# Side-chain swaps in a minibinder for a DinB-like protein

The target was a DinB-like domain-containing protein from Gemmatimonadota.

Target sequence: MRSLLAATLALSMLASAARAQTKQQLVDDWERQRTNVLAYIDAMPDSAMAFHPTPGVRDFAQQIVHFVATNLEVAAMTLKGAKEAPFTLDTTQLHQKAALRDYTDRVYGYLLDALKSATPSQLLKQSSVYNLPAQSATRWLDLSYEHAVWTLGQTVPYLRLNGVTPPAYKQPL

Starting minibinder: DDLDGLFTPEELEENAIRMVKRGTELEGFFNPEQKEALRQLKKAVKDKKYPPKELRRLHRIILFG

Backbone model:
Amino acid sequence: MRSLLAATLALSMLASAARAQTKQQLVDDWERQRTNVLAYIDAMPDSAMAFHPTPGVRDFAQQIVHFVATNLEVAAMTLKGAKEAPFTLDTTQLHQKAALRDYTDRVYGYLLDALKSATPSQLLKQSSVYNLPAQSATRWLDLSYEHAVWTLGQTVPYLRLNGVTPPAYKQPL
Amino acid sequence: DDLDGLFTPEELEENAIRMVKRGTELEGFFNPEQKEALRQLKKAVKDKKYPPKELRRLHRIILFG
């Protein structure tokens, strides 16, 4: 009886440590995305916030808010059970670099706080975002992360066309 | 390619109404494809017609477009 109890406790402790390591990796990834996004905003001149490389694509500020607002809503809905985003950026402030930067940093702060607070069962919980098929919260964060990296990568030509060498993108590893 | 069984008609309607609210709040940040998707979604809500495949396409564009 003592040997079985000890083995059960040891297995439980190992599983808990593995889950803590996995959550820490997600936190590290999202902190890195925060750093990269803020660096790109900081690098773009104030005068170029509304720059379009061609008609029919988002301007620079619109590209940032597109994925940042999506990150906020996905995190709020999947980690906190919200029905809507807890805050927004006023569209009249979209092209004000300081307002865009503050909104972006606030979103990543919210997301990281929600992620750090999430229990293992909250991370595994299946939910739908609007009419999209149910996924775990970790899967939603993964999809949102990929979307953000893809969208931020689209801004590299925006920076270069405005005479800016893009900041070195901080990679994992 | 048919996901009609994933959502009840009531869920399709409620989620469409919520996405119109979200899209209206964020429309100033949308590209032309997202603006068109929002227009089509508003029409679906007005007409009370919620074809699941079309709603899913519109929601994906508004959210990730």

All structures and outcomes here came from computer prediction, and none was confirmed by experiment.

## 1. M19F/K21S/H59M

The starting design served as the first template, the best binder so far. In its first helix, M19 lay against target Y130 and K21 formed a salt bridge with target E84. In its third, H59 touched target Y130 and N131 and hydrogen-bonded to the N131 backbone.

Carrying M19F/K21S/H59M, the binder was predicted to bind less well, so the template stayed. The variant had no reliable placement on the target. Losing the lysine's charge or the histidine's polar ring could have mattered, but the swaps could not be judged separately.

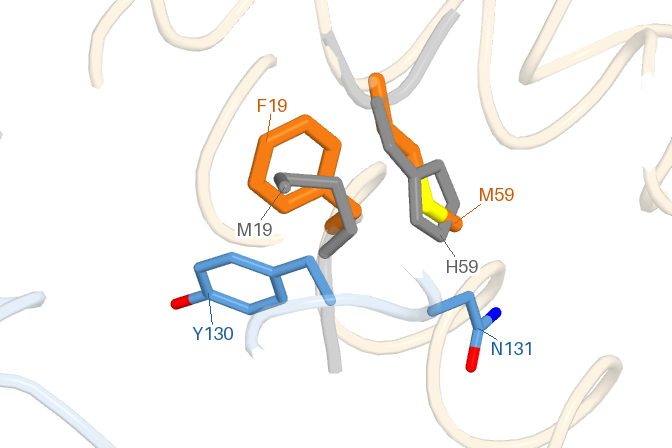
H59M and M19F near target Y130 and N131, with old side chains in gray, new ones in orange and target residues in blue. In every panel, a dashed line is a polar contact in that particular model; the text follows the consensus of the predictions, so the two can differ.

## 2. R22W

Binder R22, in helix 1, made a salt bridge with target E73, hydrogen-bonded to T70 and leaned on Y130.

The R22W variant was a stronger predicted binder and became the template. Tryptophan settled against target A69 and E73 and hydrogen-bonded to E73. Its ring probably covered this helical surface well while its NH still offered the glutamate a partner. Elsewhere, contacts shifted, with binder F29 reaching target H95.

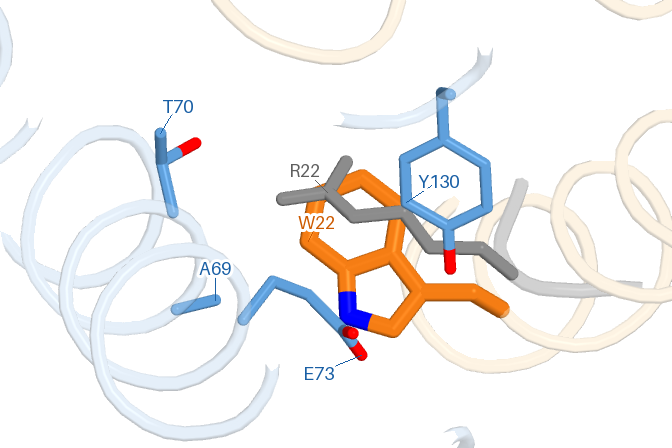
R22W with target A69, T70, E73 and Y130.

## 3. L63A

Near the end of helix 3, binder L63 rested on target T70 and hydrogen-bonded to it through the backbone.

With L63A, the binder was expected to bind far less strongly, and leucine was kept. No dependable pose emerged. Alanine can make the same backbone bond, so the likely loss was leucine's hydrophobic bulk, whether for covering the target or supporting the binder's own fold.

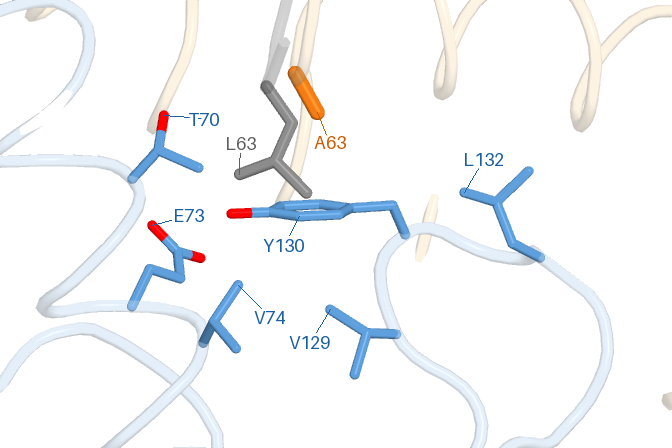
L63A with target T70, E73, V74, V129, Y130 and L132.

## 4. M19L

Binder M19 sat in helix 1, against the ring of target Y130.

The calculations indicated that M19L favored complex formation, and it joined the template. Leucine also touched Y130. Nearby, binder N15 regained a hydrogen bond to the Y130 backbone and the backbone of binder L12 bonded to target N131, although K21 lost its salt bridge to target E84. The more compact, less flexible side chain may have seated the helix better against this target loop.

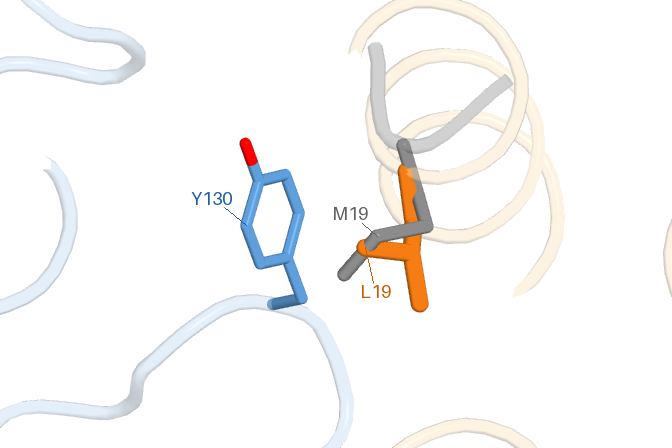
M19L beside target Y130.

## 5. G28D

Binder G28, at the end of helix 1, made a backbone hydrogen bond to target Q62.

Carrying G28D, the binder had improved predicted binding, and this became the template. The backbone bond persisted, and the aspartate side chain found no target partner, so the contacts did not explain the gain. Replacing a flexible glycine might have steadied the local backbone.

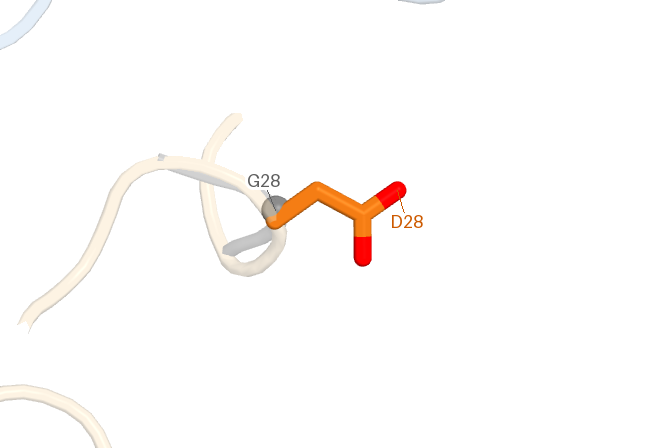
G28D, with no target residue close enough to draw.

## 6. N31W

Binder N31, in the loop after helix 1, lay against target R58.

The N31W variant was a much weaker binder in the prediction and was set aside. Tryptophan touched target V57 as well as R58, so a wider contact was no guarantee of a better design. The large ring may have been hard to accommodate in a loop that had held a small polar residue.

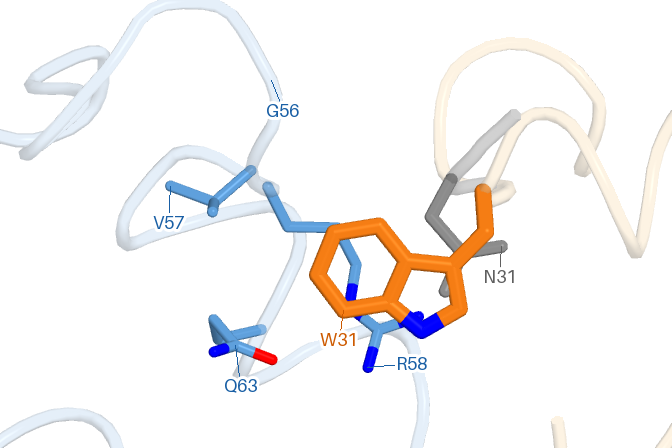
N31W with target G56, V57, R58 and Q63.

## 7. F29K

Binder F29, at the tip of helix 1, nestled among target Q62, V65, T91, L94 and H95.

With F29K, the binder was expected to bind far less strongly, and the template was unchanged. The model could not place the variant with confidence. A charged amine was probably a poor match for the hydrophobic surface of V65 and L94.

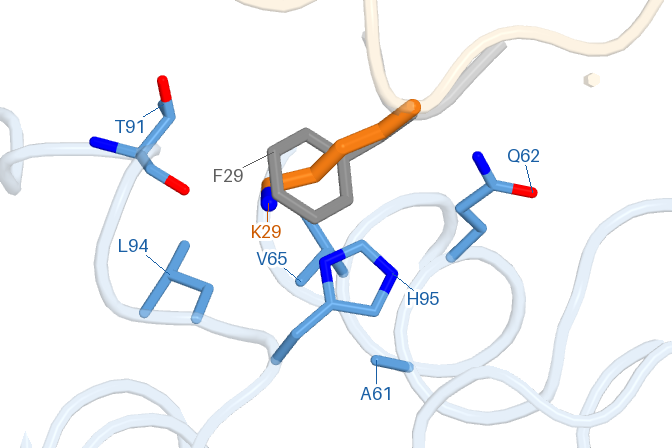
F29K laid onto the earlier design's pose, with target A61, Q62, V65, T91, L94 and H95.

## 8. E14D/N15H/F64T

In helix 1, binder E14 formed a salt bridge with target K83, and N15 hydrogen-bonded to target N131 and the Y130 backbone. Binder F64, ending helix 3, lay among target T70, L132, W140 and H147, with a backbone bond to H147.

The calculations indicated that E14D/N15H/F64T strongly disfavored complex formation, and none of it was kept. The binding pose was uncertain. A shorter acid, altered hydrogen bonding and a missing aromatic ring were all plausible causes.

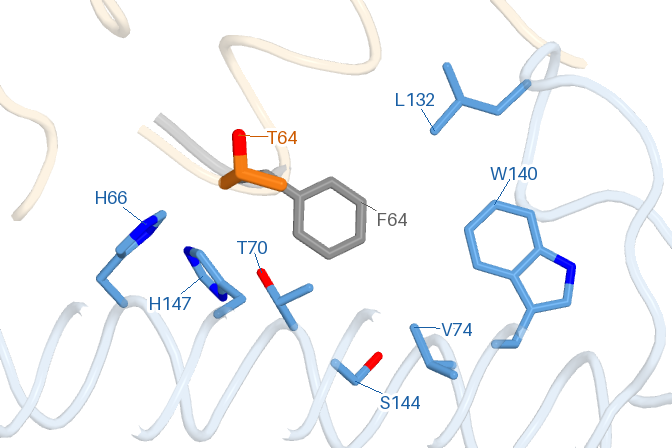
F64T laid onto the earlier design's pose, with target H66, T70, V74, L132, W140, S144 and H147.

## 9. E25A

Binder E25, in helix 1, only grazed target T91.

Carrying E25A, the binder was essentially unchanged in predicted binding, so the template kept glutamate. Alanine was just as marginal a contact. Binder L26 gained contact with target L89, while binder R18 came close to the similarly charged target K83. The glutamate side chain apparently contributed little.

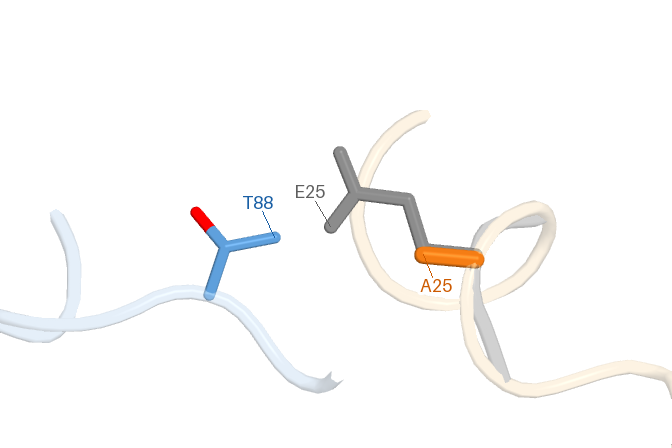
E25A near target T88.

## 10. N31D

Binder N31 still rested against target R58 from its loop.

The N31D variant was predicted to be about equivalent to the template and was not adopted. Aspartate formed a salt bridge with R58 while keeping asparagine's size. A charge pair near the surface may gain little, since both partners must give up contact with water.

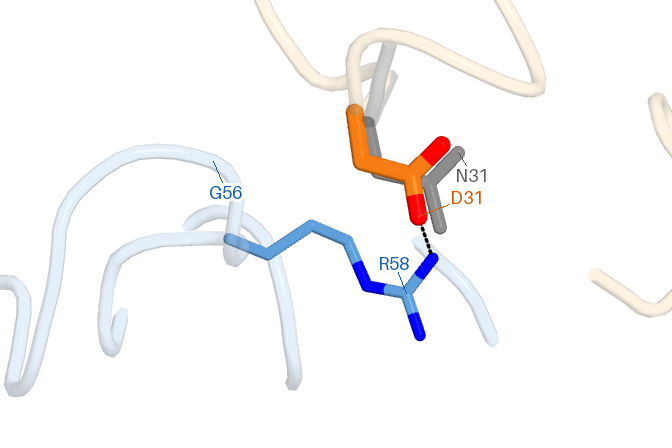
N31D with target G56 and R58.

## 11. F7Y/N31Q/F64Y

Binder F7, in the opening loop, touched target S128 and N131, and N31 touched target R58. Binder F64 sat among target T70, L132, W140 and H147.

With F7Y/N31Q/F64Y, the binder was expected to bind less strongly, and the template stood. Y7 added hydrogen bonds to target S128 and the L132 backbone, and Q31 stayed against R58. Y64 bonded to target S144 but lost contact with L132 and W140. That hydrophobic packing may have been worth more than the new bonds, though no swap was isolated.

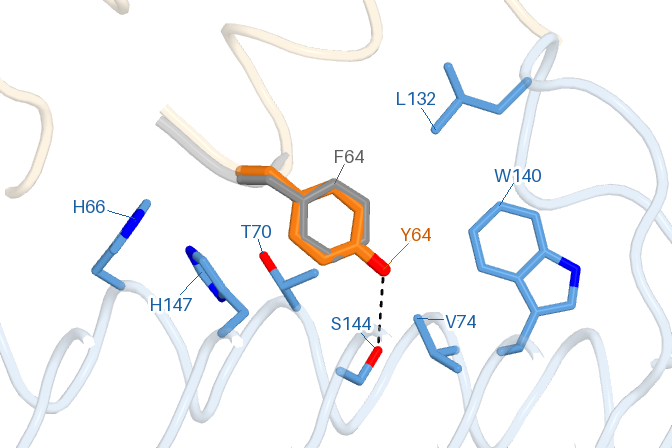
F64Y with target H66, T70, V74, L132, W140, S144 and H147.

## 12. H59F

From helix 3, binder H59 lay along target Y130, N131 and L132, hydrogen-bonding to both the side chain and backbone of N131.

The calculations indicated that H59F strongly disfavored complex formation, so histidine remained. Phenylalanine touched the same residues but could not make the hydrogen bonds, and binder L12 also lost its bond to N131. This suggested that the target loop needed polar partners as well as a ring to cover it.

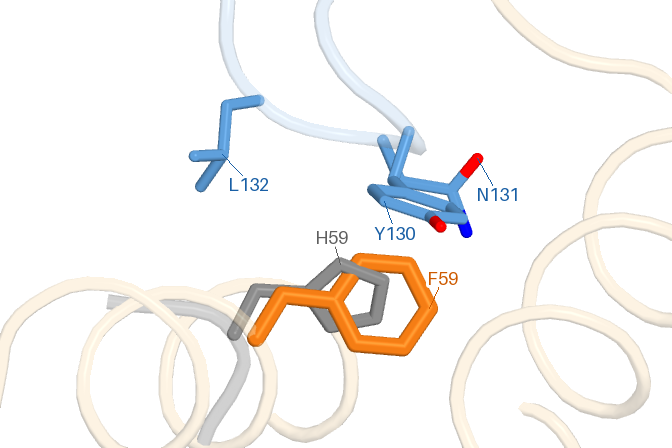
H59F with target Y130, N131 and L132.

## 13. F29S/N31D/P51D

Binder F29 occupied the patch around target V65 and L94, and N31 touched target R58. Binder P51, in a loop, had no lasting contact with the target.

Carrying F29S/N31D/P51D, the binder had improved predicted binding, and all three swaps entered the template. S29 kept contact with target Q62, V65 and L94 but gave up T91 and H95. D31 formed a salt bridge with R58, and D51 stayed off the interface. Since N31D alone had been neutral, the gain presumably involved one of the other swaps or the combination.

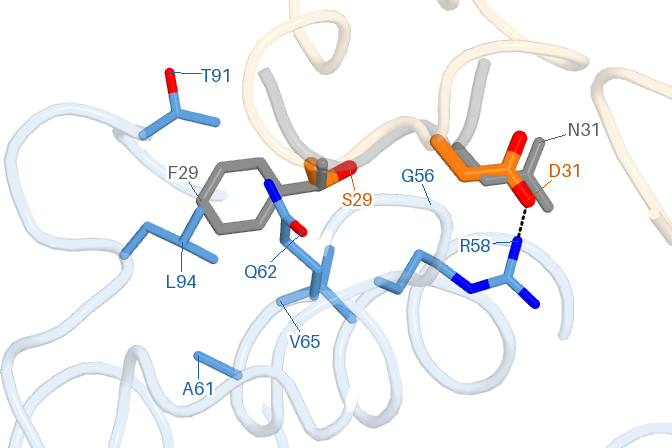
F29S and N31D with target G56, R58, A61, Q62, V65, T91 and L94.

## 14. L3V

Binder L3, in the opening loop, made no consistent contact with the target.

The L3V variant was a roughly equivalent binder in the prediction, and leucine stayed. Valine touched target P133, but a small contact from a probably mobile end of the chain seemed to count for little.

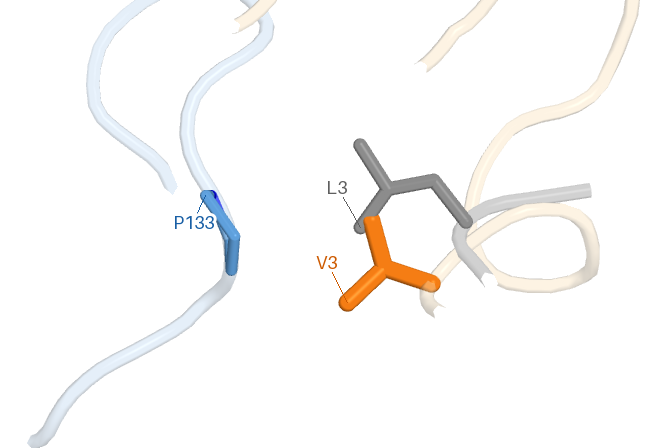
L3V beside target P133.

## 15. S29A

Binder S29 now tucked the tip of helix 1 against target Q62, V65 and L94.

With S29A, the binder was expected to bind about as strongly, so the template retained serine. Alanine touched V65 and L94 but not Q62. The serine hydroxyl therefore appeared dispensable.

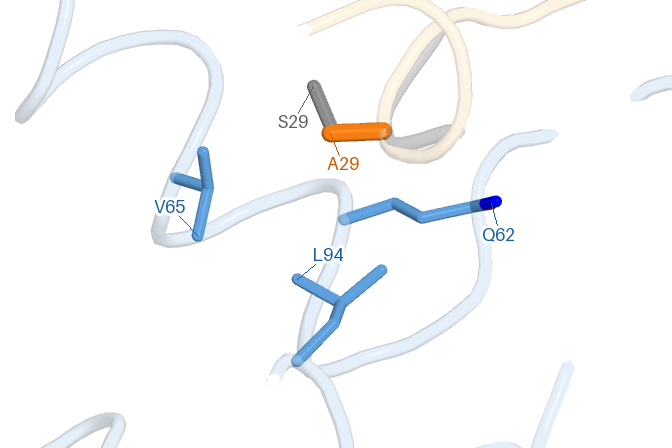
S29A with target Q62, V65 and L94.

## 16. S29N

This swap also replaced binder S29, which touched target Q62, V65 and L94.

The calculations indicated that S29N disfavored complex formation, and it was dropped. Asparagine kept Q62 and V65 but lost L94, and binder D31 no longer packed against target R58. The larger polar amide may have fitted poorly here and nudged the following loop.

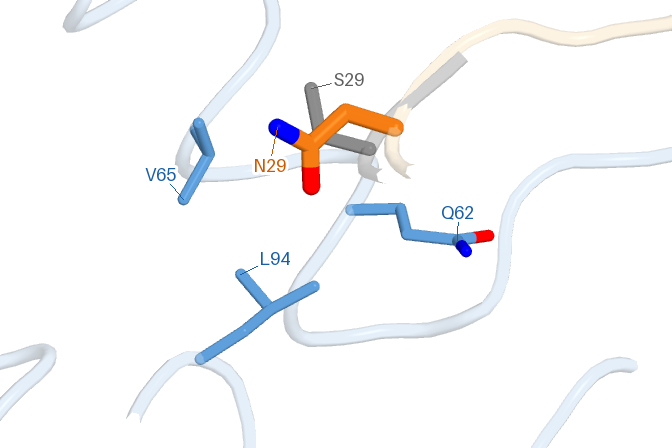
S29N with target Q62, V65 and L94.

## 17. S29L

The position was again binder S29, facing target Q62, V65 and L94.

Carrying S29L, the binder was greatly impaired in predicted binding, and serine stayed. Leucine touched the same residues as serine, so the contacts offered no explanation. Size alone was not a full answer either, because earlier templates had carried phenylalanine. Leucine's branched shape may have fitted badly, or the swaps accompanying F29S may have changed what the position tolerated.

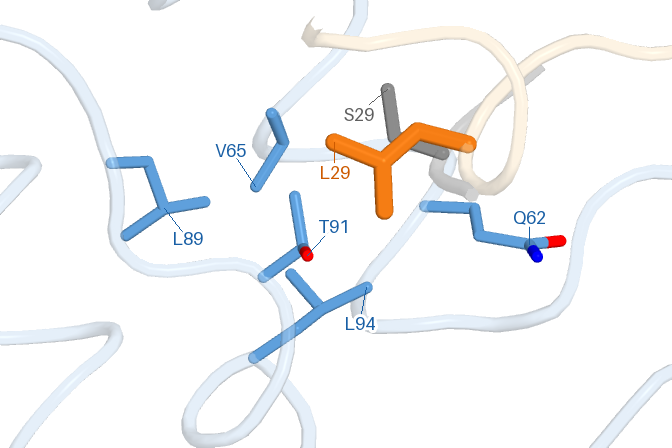
S29L with target Q62, V65, L89, T91 and L94.

## 18. N15W/I62H/F64Q

Binder N15 hydrogen-bonded to target N131 and the Y130 backbone. In helix 3, binder I62 just brushed target H66, while F64 lay among target T70, L132, W140 and H147.

The N15W/I62H/F64Q variant was a far weaker predicted binder, and the template held. No trustworthy pose was found. Disturbing N15's hydrogen bonds or making position 64 polar could each explain this, but the swaps were not separated.

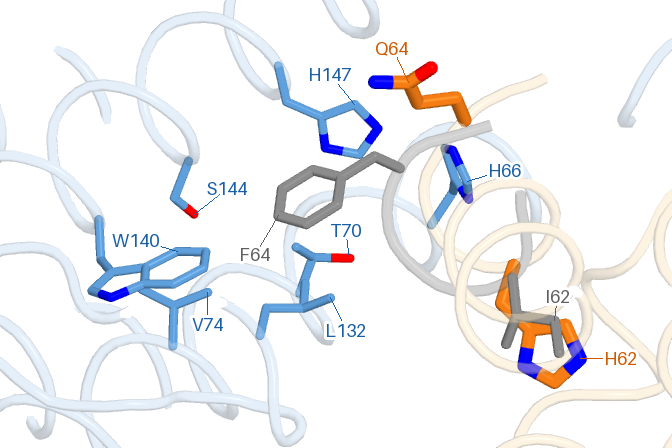
F64Q and I62H with target H66, T70, V74, L132, W140, S144 and H147.

## What this target wants from a binder

The best design came from variant 13 and carried M19L/R22W/G28D/F29S/N31D/P51D. It was predicted to bind far better than the starting design, with a confidently modelled interface.

Final minibinder: DDLDGLFTPEELEENAIRLVKWGTELEDSFDPEQKEALRQLKKAVKDKKYDPKELRRLHRIILFG

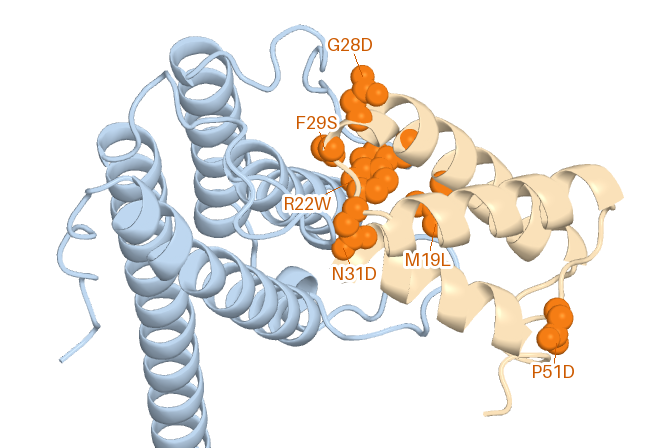
The final complex, with the target in pale blue, the binder in pale orange and side chains that differ from the start as orange spheres.

The predictions favored a mix of packing and hydrogen bonding along the target's Y130–L132 loop. Binder L19 supplied a compact hydrophobic contact, while N15 and H59 supplied polar partners. Histidine was much preferred to phenylalanine at 59.

On the target's helices, they favored tryptophan at binder position 22, against A69 and E73, and leucine over alanine at 63, near T70. Binder F64 covered the patch around target W140 and H147. Every variant that replaced F64 or N15 fared worse, though always alongside other swaps.

At the tip of the binder's first helix, the predictions favored aspartate over glycine at 28, for unclear reasons. In the final template, position 29 did best with serine or alanine against target V65 and L94. Asparagine and leucine were swaps to avoid there, as was lysine in an earlier template. Binder position 31 accepted asparagine or aspartate beside target R58, whereas tryptophan was strongly disfavored.

The swaps at binder positions 3 and 25 made little difference, and an added contact or salt bridge did not by itself ensure stronger predicted binding.